# Mutations in a nanobody modelled against a Sodalis praecaptivus protein

The target was a putative antibiotic synthesis protein from Sodalis praecaptivus, or possibly one domain of it.

Target sequence: MTADYIRKLIYKIACDTTGEAVEMINASGRLTIPARDAIEFMVRLEALLDCSLGWTRYQPLTISVDELTDIVHRAYHARASAGKAFFSYHP

Starting nanobody (VHH): EVQLVESGGGLVRAGGSLRLSCAASLRYSSLSIKDMGWFRQDPGKEREFVAAIRWSDGSTSYPDSVKGRFTISKDNARNAVYLQMNNLKPEDTAVYYCAVPLFVRDFNLELVYWGQGTQVTVSS

Folding the sequences together gives this model.
């Protein structure tokens, strides 16, 4: 799973869920997805990647495509260890 | 993305000291440091935990193999961590890797970033 593939997937799902033209998203480099559509966007993205992103709040998604791509790329490659503390501080 | 700058490695005689540094540049305002720490690795072996510091309260953790010899500290303003290694032994020879678990606002995720590694060699 490459970052380029994830970026293309983000664009496709964003266009599919919001009805916005890809040209508008390309011009800004940012996603501005209303809360109603953001849940559908995340459900589709998580399903296609078989990866939980932990997006559970009813809130708008306002983020650059680059940042979301990096988050998703990192989360996908770390998904087997999700939910566990990386360091422990008590014996 | 996150850039980690590691420094301070090198060659030292047994009984000597070295100080490793790791500074994190966070590209996105949504990222916050949860912890910073160090692992080390010999070729062909698994990475071994060396030291960690919790960013919120400064709590530290060390395995028995380095307790009393290694001290981790942080500089919040620089997003940096330092590992003071005293009374070094040949068995401390390894590549040392900085590891930075980050918390991502709104995603309830922990993402871990790794440095390139710095060689520490302790000669007899």
């Amino acid at each position: 799973m490459t970052a380029d593939y994830i970026r293309k997937l983000i664009y496709k799902i964003a266009c599919d869920t919001t009805g916005e033209a890809v040209e508008m998203i390309n011009a800004s480099g940012r996603l501005t997805i209303p809360a109603r559509d953001a849940i559908e966007f995340m459900v589709r993205l998580e399903a296609l990647l078989d990866c939980s992103l932990g997006w559970t709040r009813y809130q708008p998604l306002t983020i650059s495509v680059d940042e979301l791509t990096d988050i998703v790329h990192r989360a996908y490659h770390a998904r087997a260890s999700a939910g566990k503390a990386f360091f422990s501080y008590h014996p | 993305e996150v850039q980690l700058v590691e420094s301070g490695g090198g060659l030292v005689r047994a009984g000597g000291s070295l100080r490793l540094s790791c500074a994190a540049s966070l590209r996105y305002s949504s990222l916050s440091i949860k912890d910073m720490g160090w692992f080390r690795q010999d070729p062909g072996k698994e990475r071994e935990f060396v030291a960690a510091i919790r960013w919120s309260d400064g709590s530290t953790s060390y395995p028995d193999s380095v307790k009393g010899r290694f001290t981790i500290s942080k500089d919040n303003a620089r997003n940096a961590v330092y590992l003071q290694m005293n009374n070094l032994k040949p068995e401390d020879t390894a590549v040392y890797y900085c590891a930075v678990p980050l918390f991502v606002r709104d995603f309830n995720l922990e993402l871990v970033y790794w440095g390139q590694g710095t060689q520490v060699t302790v000669s007899s």

The site on the target comprised helical residues (M42 and a stretch from D66 to A75), a short strand (T62, I63), and loops running from S52 to Q59 and from F86 to P91. Numbering is sequential along each chain and follows no antibody scheme. All structures and outcomes described here were computed, not measured. Each variant carried mutations in the binder and was compared with the current lead, initially the starting nanobody.

Variant 1. A52G with N108W ranked lower than the starting design. A52, in CDR2, had rested against target F87 and Y89, while N108, in CDR3, only grazed target G54. The variant could not be placed reliably on the target. Losing the alanine methyl or adding a bulky indole could have been responsible.

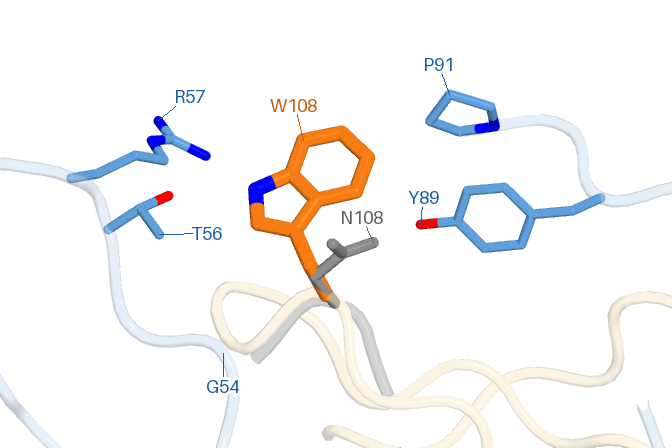
N108W near target G54, T56 and R57, with the old side chain gray, the new one orange and target residues blue. Throughout, dashed lines are the polar contacts of just the one model drawn; the text counts only contacts that most of the models share.

Variant 2. D35R and R54M together came out far behind in the prediction. D35 (CDR1) had touched target F87 and Y89 and hydrogen-bonded to the latter, and R54 (CDR2) had met the same tyrosine through packing and a backbone hydrogen bond. No dependable complex emerged. A long, positive side chain at 35 may have crowded these rings, although R54M could also have contributed.

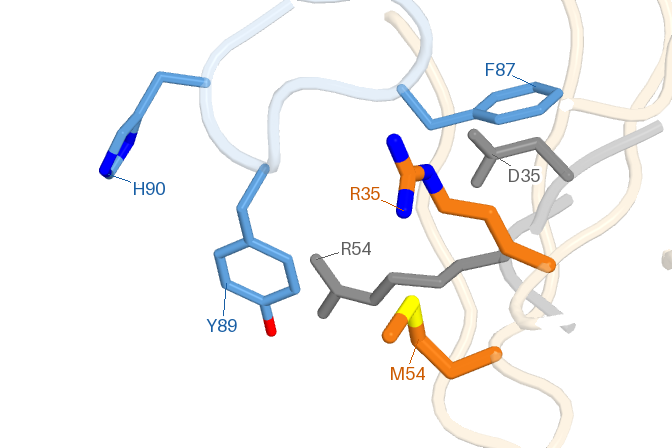
D35R and R54M with target F87, Y89 and H90.

Variant 3. Combining Y28H and M36L, both in CDR1, gave a much lower rank. Y28 had lain against target E67, whereas M36 made only marginal contact with target F87. The binding mode became uncertain. Histidine offers less packing surface than tyrosine, and M36L might have disturbed the nanobody's own packing.

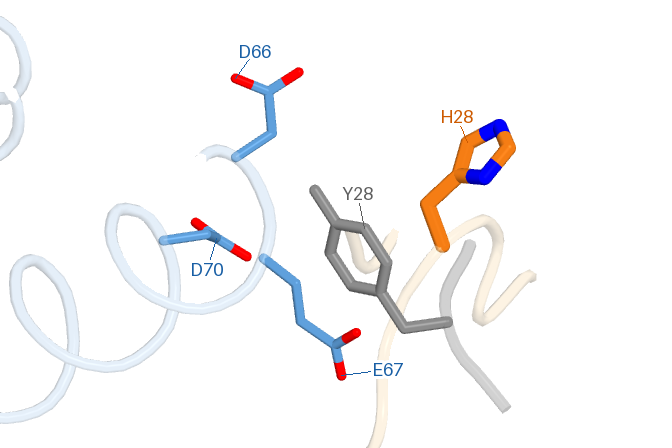
Y28H, laid onto the earlier design's pose, beside target D66, E67 and D70.

Variant 4. R54D plus P101Y fell behind the current lead. The mutations reversed a charge beside target Y89 and replaced a compact CDR3 proline that had nestled against target F86 and F87. The model settled on no clear arrangement, so it remained only an inference that tyrosine was too bulky beside those rings.

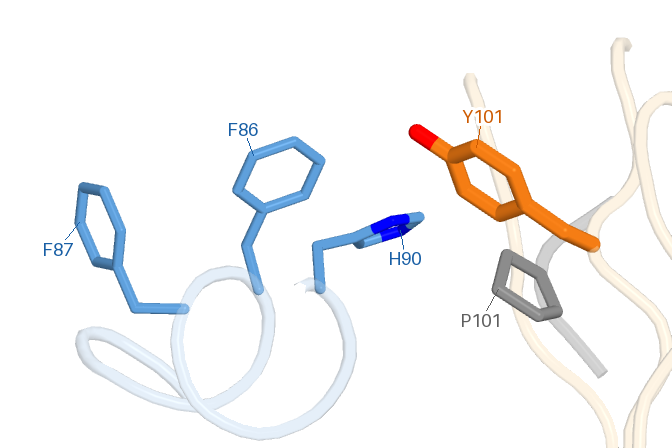
P101Y with target F86, F87 and H90.

Variant 5. The CDR1 pair S30Y and D35F ranked far lower. Both original side chains had been small and polar, S30 hydrogen-bonding to target E67 and D35 to target Y89. The aromatic replacements yielded no trustworthy placement. Phenylalanine cannot reproduce the aspartate's hydrogen bond, and either ring may have been hard to accommodate.

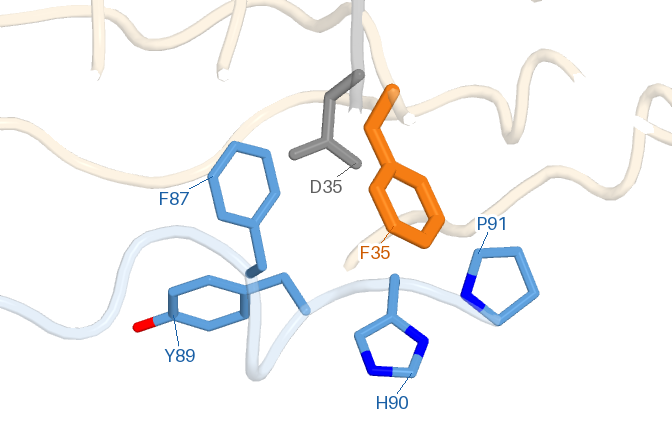
D35F among target F87, Y89, H90 and P91.

Variant 6. With F107E and E110G, both in CDR3, the design dropped far behind. F107 had occupied a hydrophobic patch formed by target M42, L53, W55 and L68, while E110 merely brushed target K84 to F86. The complex was no longer modelled with confidence. Burying a carboxylate in that patch would be costly, making F107E the likelier cause, though glycine could also have loosened the loop.

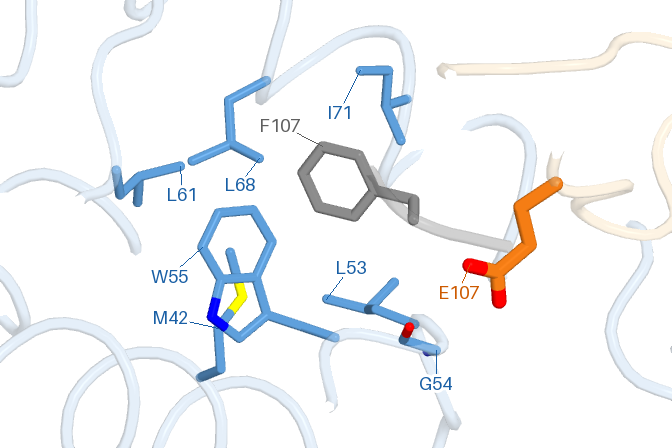
F107E, overlaid on the earlier design's pose, with target M42, L53, W55 and L68.

Variant 7. A99G, P101A, E110P and Y113N together ranked lower. Within CDR3, A99 had touched target F86, P101 target F86 and F87, and Y113 target R74; E110 was peripheral. No convincing docking was found. The smaller side chains probably gave up packing surface, and removing one proline while adding another may have reshaped the loop.

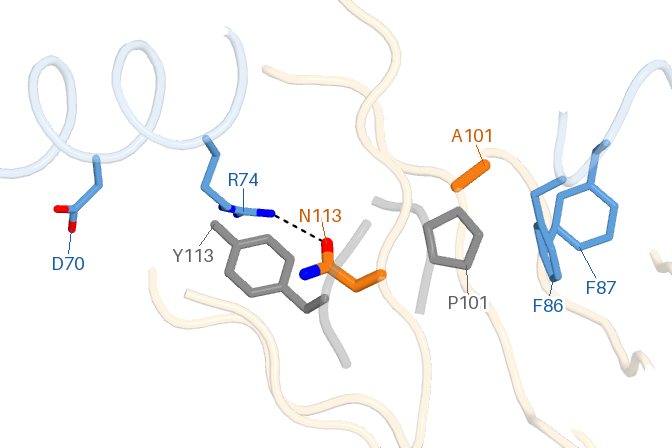
P101A and Y113N with target D70, R74, F86 and F87.

Variant 8. D106L alone came out behind in the prediction. This CDR3 aspartate had only skimmed target G54, W55, R57 and Q59, yet its replacement left the binder's position unresolved. Such light contacts did not explain the result. A small, acidic side chain may have suited the partly polar rim near target R57, or supported the loop carrying binder F107.

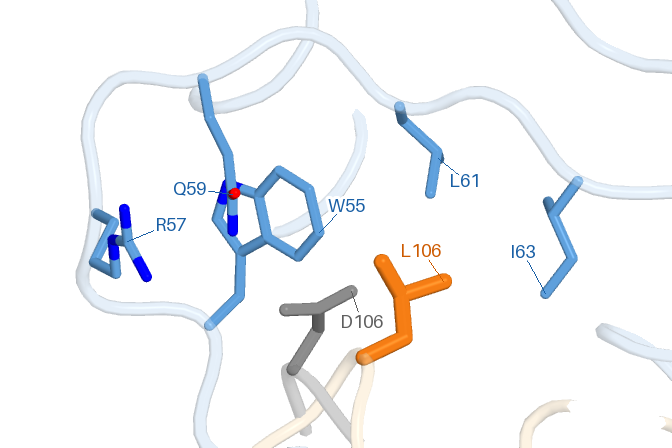
D106L beside target W55, R57 and Q59.

Variant 9. S30R alone ranked higher and became the current lead. The CDR1 serine had offered a hydrogen bond to target E67. Arginine reached the backbone of target T62, packed against target I63 and E67, and held E67 through a backbone hydrogen bond. Elsewhere, binder Y28 gained contact with target D66, and binder L111 with target I71. A long, positive side chain apparently suited this spot, spanning the strand and the acidic helix face.

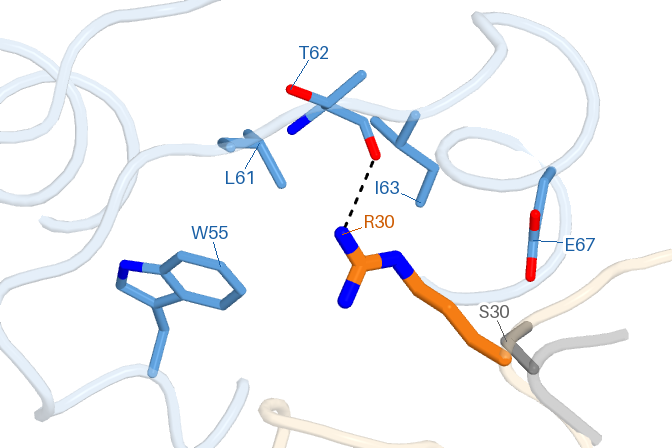
S30R with target T62, I63 and E67.

Variant 10. Adding A52K and L109Y to the new lead put the design far behind. A52 had sat against target F87 and Y89, and L109 (CDR3) against target L53 and A75. The prediction gave no reliable complex. Both positions had made nonpolar contacts, where a charged lysine or a larger tyrosine may have fitted poorly.

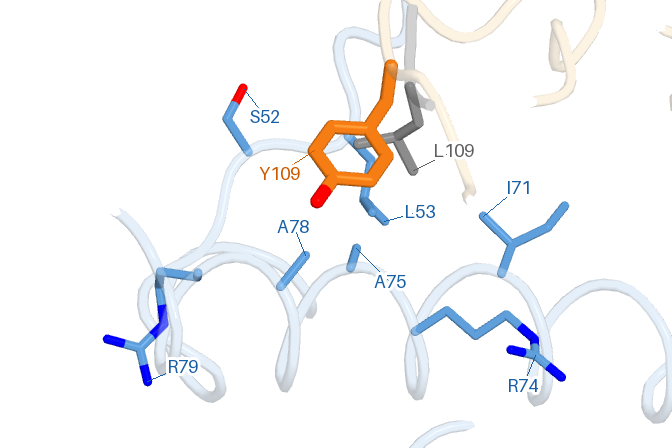
L109Y with target L53, I71, R74 and A75.

Variant 11. R27H with N108E ranked much lower. R27 (CDR1) had been at the fringe of target D66, and N108 had by now packed on target G54. The variant's orientation was uncertain, and these modest contacts hardly accounted for so large a drop. Both mutations made the binder more negative, possibly a disadvantage near the target's acidic helix.

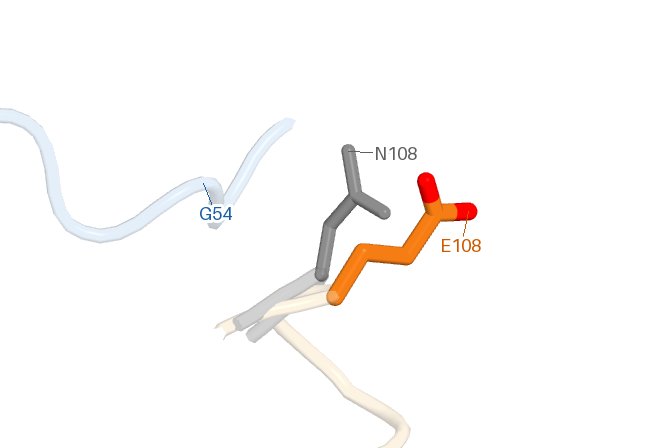
N108E, superposed on the earlier design's pose, next to target G54.

Variant 12. L31F and N108Q came out ahead in the prediction, and both were carried forward. In CDR1, L31 had scarcely reached target E67, whereas F31 packed on target I71. Q108 kept the contact with target G54 and added a backbone-to-backbone hydrogen bond to it. Binder Y28 traded its contact with target D66 for a hydrogen bond to target D70, and binder R30 exchanged its backbone bond to target E67 for a salt bridge. Binder L111 lost touch with target I71. The new nonpolar cover and polar pairings plausibly helped, but neither mutation could be credited alone.

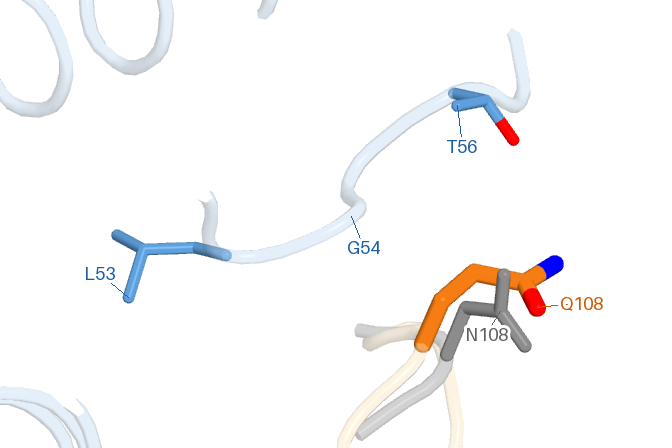
N108Q with target L53, G54 and T56.

Variant 13. I53S, P101E, L102V and L111F together ranked higher, giving a new lead with all four. In CDR2, S53 lost the backbone hydrogen bond that I53 had made to target Y89, and framework S61 lost its bond to the backbone of target S88. In CDR3, E101 kept contact with target F87 but not F86, position 102 still had no stable partner, and F111 lay on target R74 and A75 as leucine had. The contacts did not explain the gain, although an aromatic ring can stack favorably against arginine.

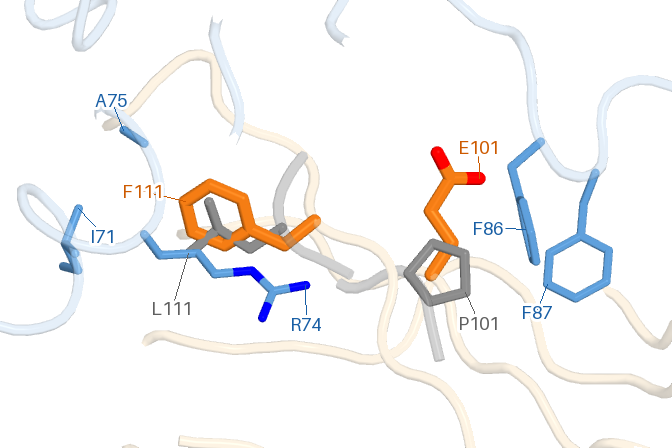
L111F and P101E with target R74, A75, F86 and F87.

Variant 14. F31I with D106F came out far behind the current lead. I31 no longer held the contact that F31 had made with target I71. D106 had come to pack on target W55 and Q59, and F106 lay on target W55 and R57 instead. Binder S61 regained its bond to target S88, but binder F107 lost contact with target L68 and I71. Poorer coverage of the hydrophobic patch was a likely cause, and as in variant 8, a nonpolar residue at 106 accompanied a decline.

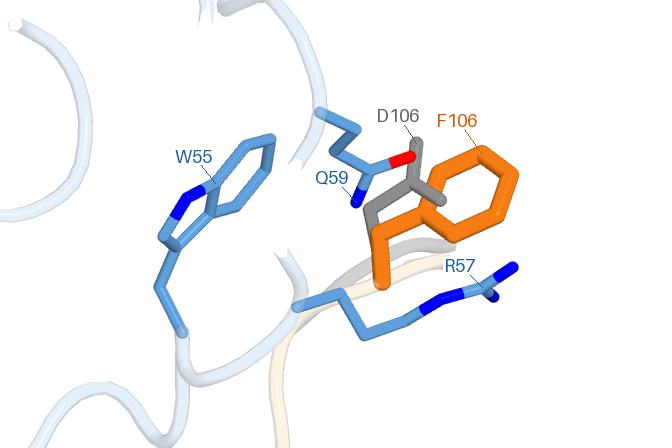
D106F beside target W55, R57 and Q59.

Variant 15. The combination of F31L, S56D, D106L and F111L ranked far lower. It removed the rings that had covered target I71 (F31) and target R74 and A75 (F111), replaced the aspartate beside target W55 and Q59, and added a charge at a CDR2 position with no lasting target contact. No credible binding mode remained. D106L had already been unfavorable alone, so the drop did not establish the value of either ring.

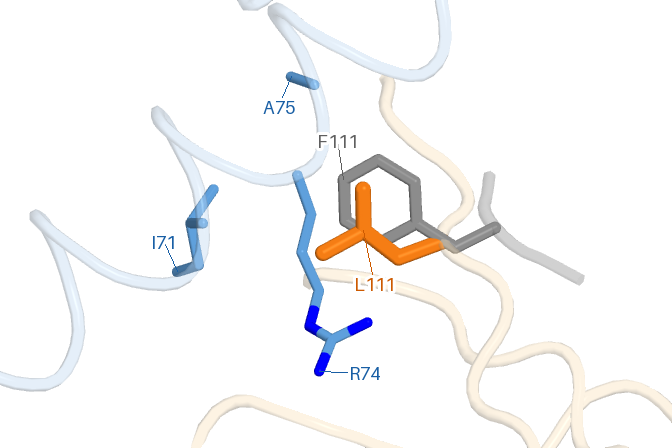
F111L with target I71, R74 and A75.

Variant 16. G37E, A99R, F107V and Y113N left the design far behind, and the binder shifted on the target. F107 had spanned target M42, L53, W55, I63, L68 and I71, but valine reached only L53. R99 merely grazed target F86, where alanine had packed on both F86 and F87, and N113 barely met target R74. Position 37 (CDR1) stayed marginal, moving from target F87 to F86. Binder R27 and Y28 lost their bonds to target D70, and binder R30 left target I63, although Y28 gained contact with target D66 and R30 with target E67. An underfilled hydrophobic patch and crowding at position 99 were both plausible causes.

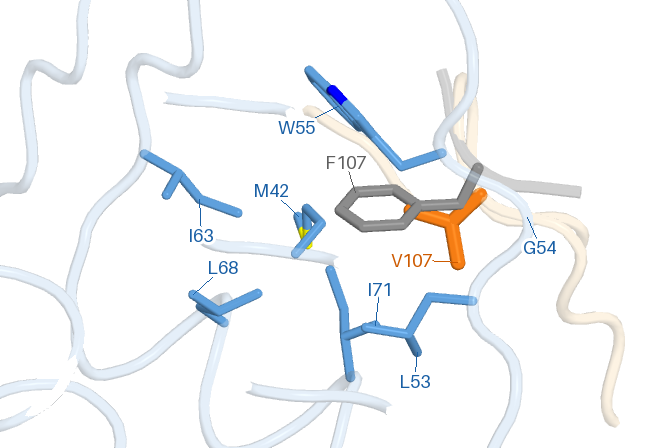
F107V with target M42, L53, W55, I63, L68 and I71.

Variant 17. Y28I, D35E, G37Y and F107L also ranked much lower. Y28 had packed on target E67 and D70 and hydrogen-bonded to D70, which an isoleucine side chain cannot do. D35 and, faintly, G37 had adjoined target F87, and both were enlarged. Leucine kept position 107 nonpolar but lacked the breadth of the ring. The complex could not be modelled reliably, leaving the individual effects unresolved.

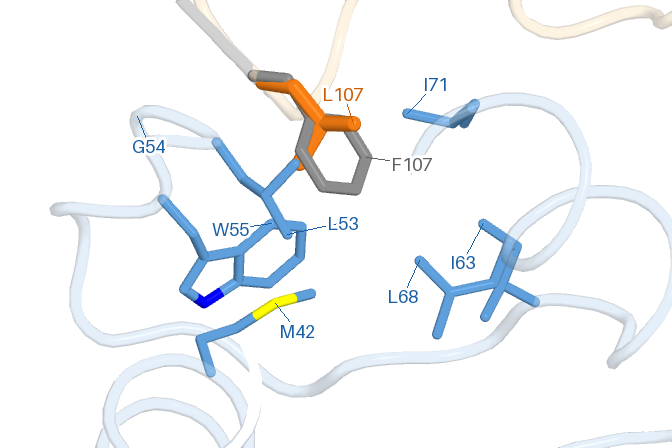
F107L, placed on the earlier design's pose, with target M42, L53, W55, I63, L68 and I71.

The best design overall was variant 13, carrying S30R, L31F, I53S, P101E, L102V, N108Q and L111F. It ranked far higher than the start, and its interface was predicted with moderate confidence.

Final sequence: EVQLVESGGGLVRAGGSLRLSCAASLRYSRFSIKDMGWFRQDPGKEREFVAASRWSDGSTSYPDSVKGRFTISKDNARNAVYLQMNNLKPEDTAVYYCAVEVFVRDFQLEFVYWGQGTQVTVSS

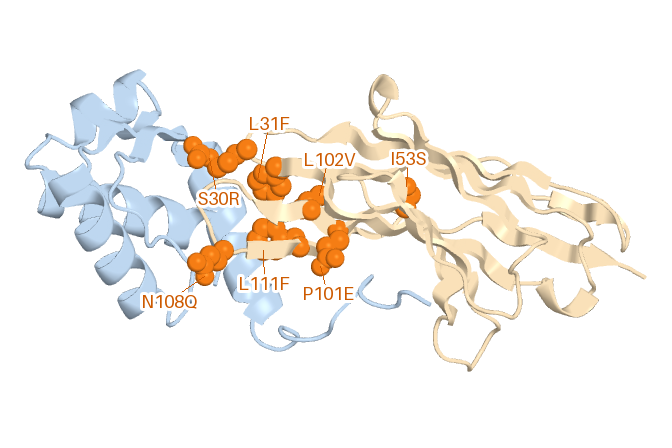
The final complex, with the target pale blue, the binder pale orange and side chains that differ from the start as orange spheres.

The predictions favored a binder that covered two nonpolar areas of the target. The patch around target M42, L53, W55, L68 and I71 was best served by phenylalanine at binder position 107, flanked by F31, V104 and L109. Target F86 and F87 were held by framework F39, F49 and W114, together with small side chains at binder positions 35, 52 and 99. Hydrogen bonds to target S88 and Y89 appeared dispensable.

Around these areas, the predictions favored matched polar chemistry: arginine at 30 for target T62 and E67, R27 and Y28 for target D70, aromatic residues at 111 and 113 over target R74, and neutral glutamine at 108 beside target G54. They argued against shrinking or charging position 107, enlarging 35, 52 or 99, and replacing D106 with a nonpolar residue. Only S30R and D106L were tested singly, so the other preferences remained inferences from combined mutations and modelled contacts.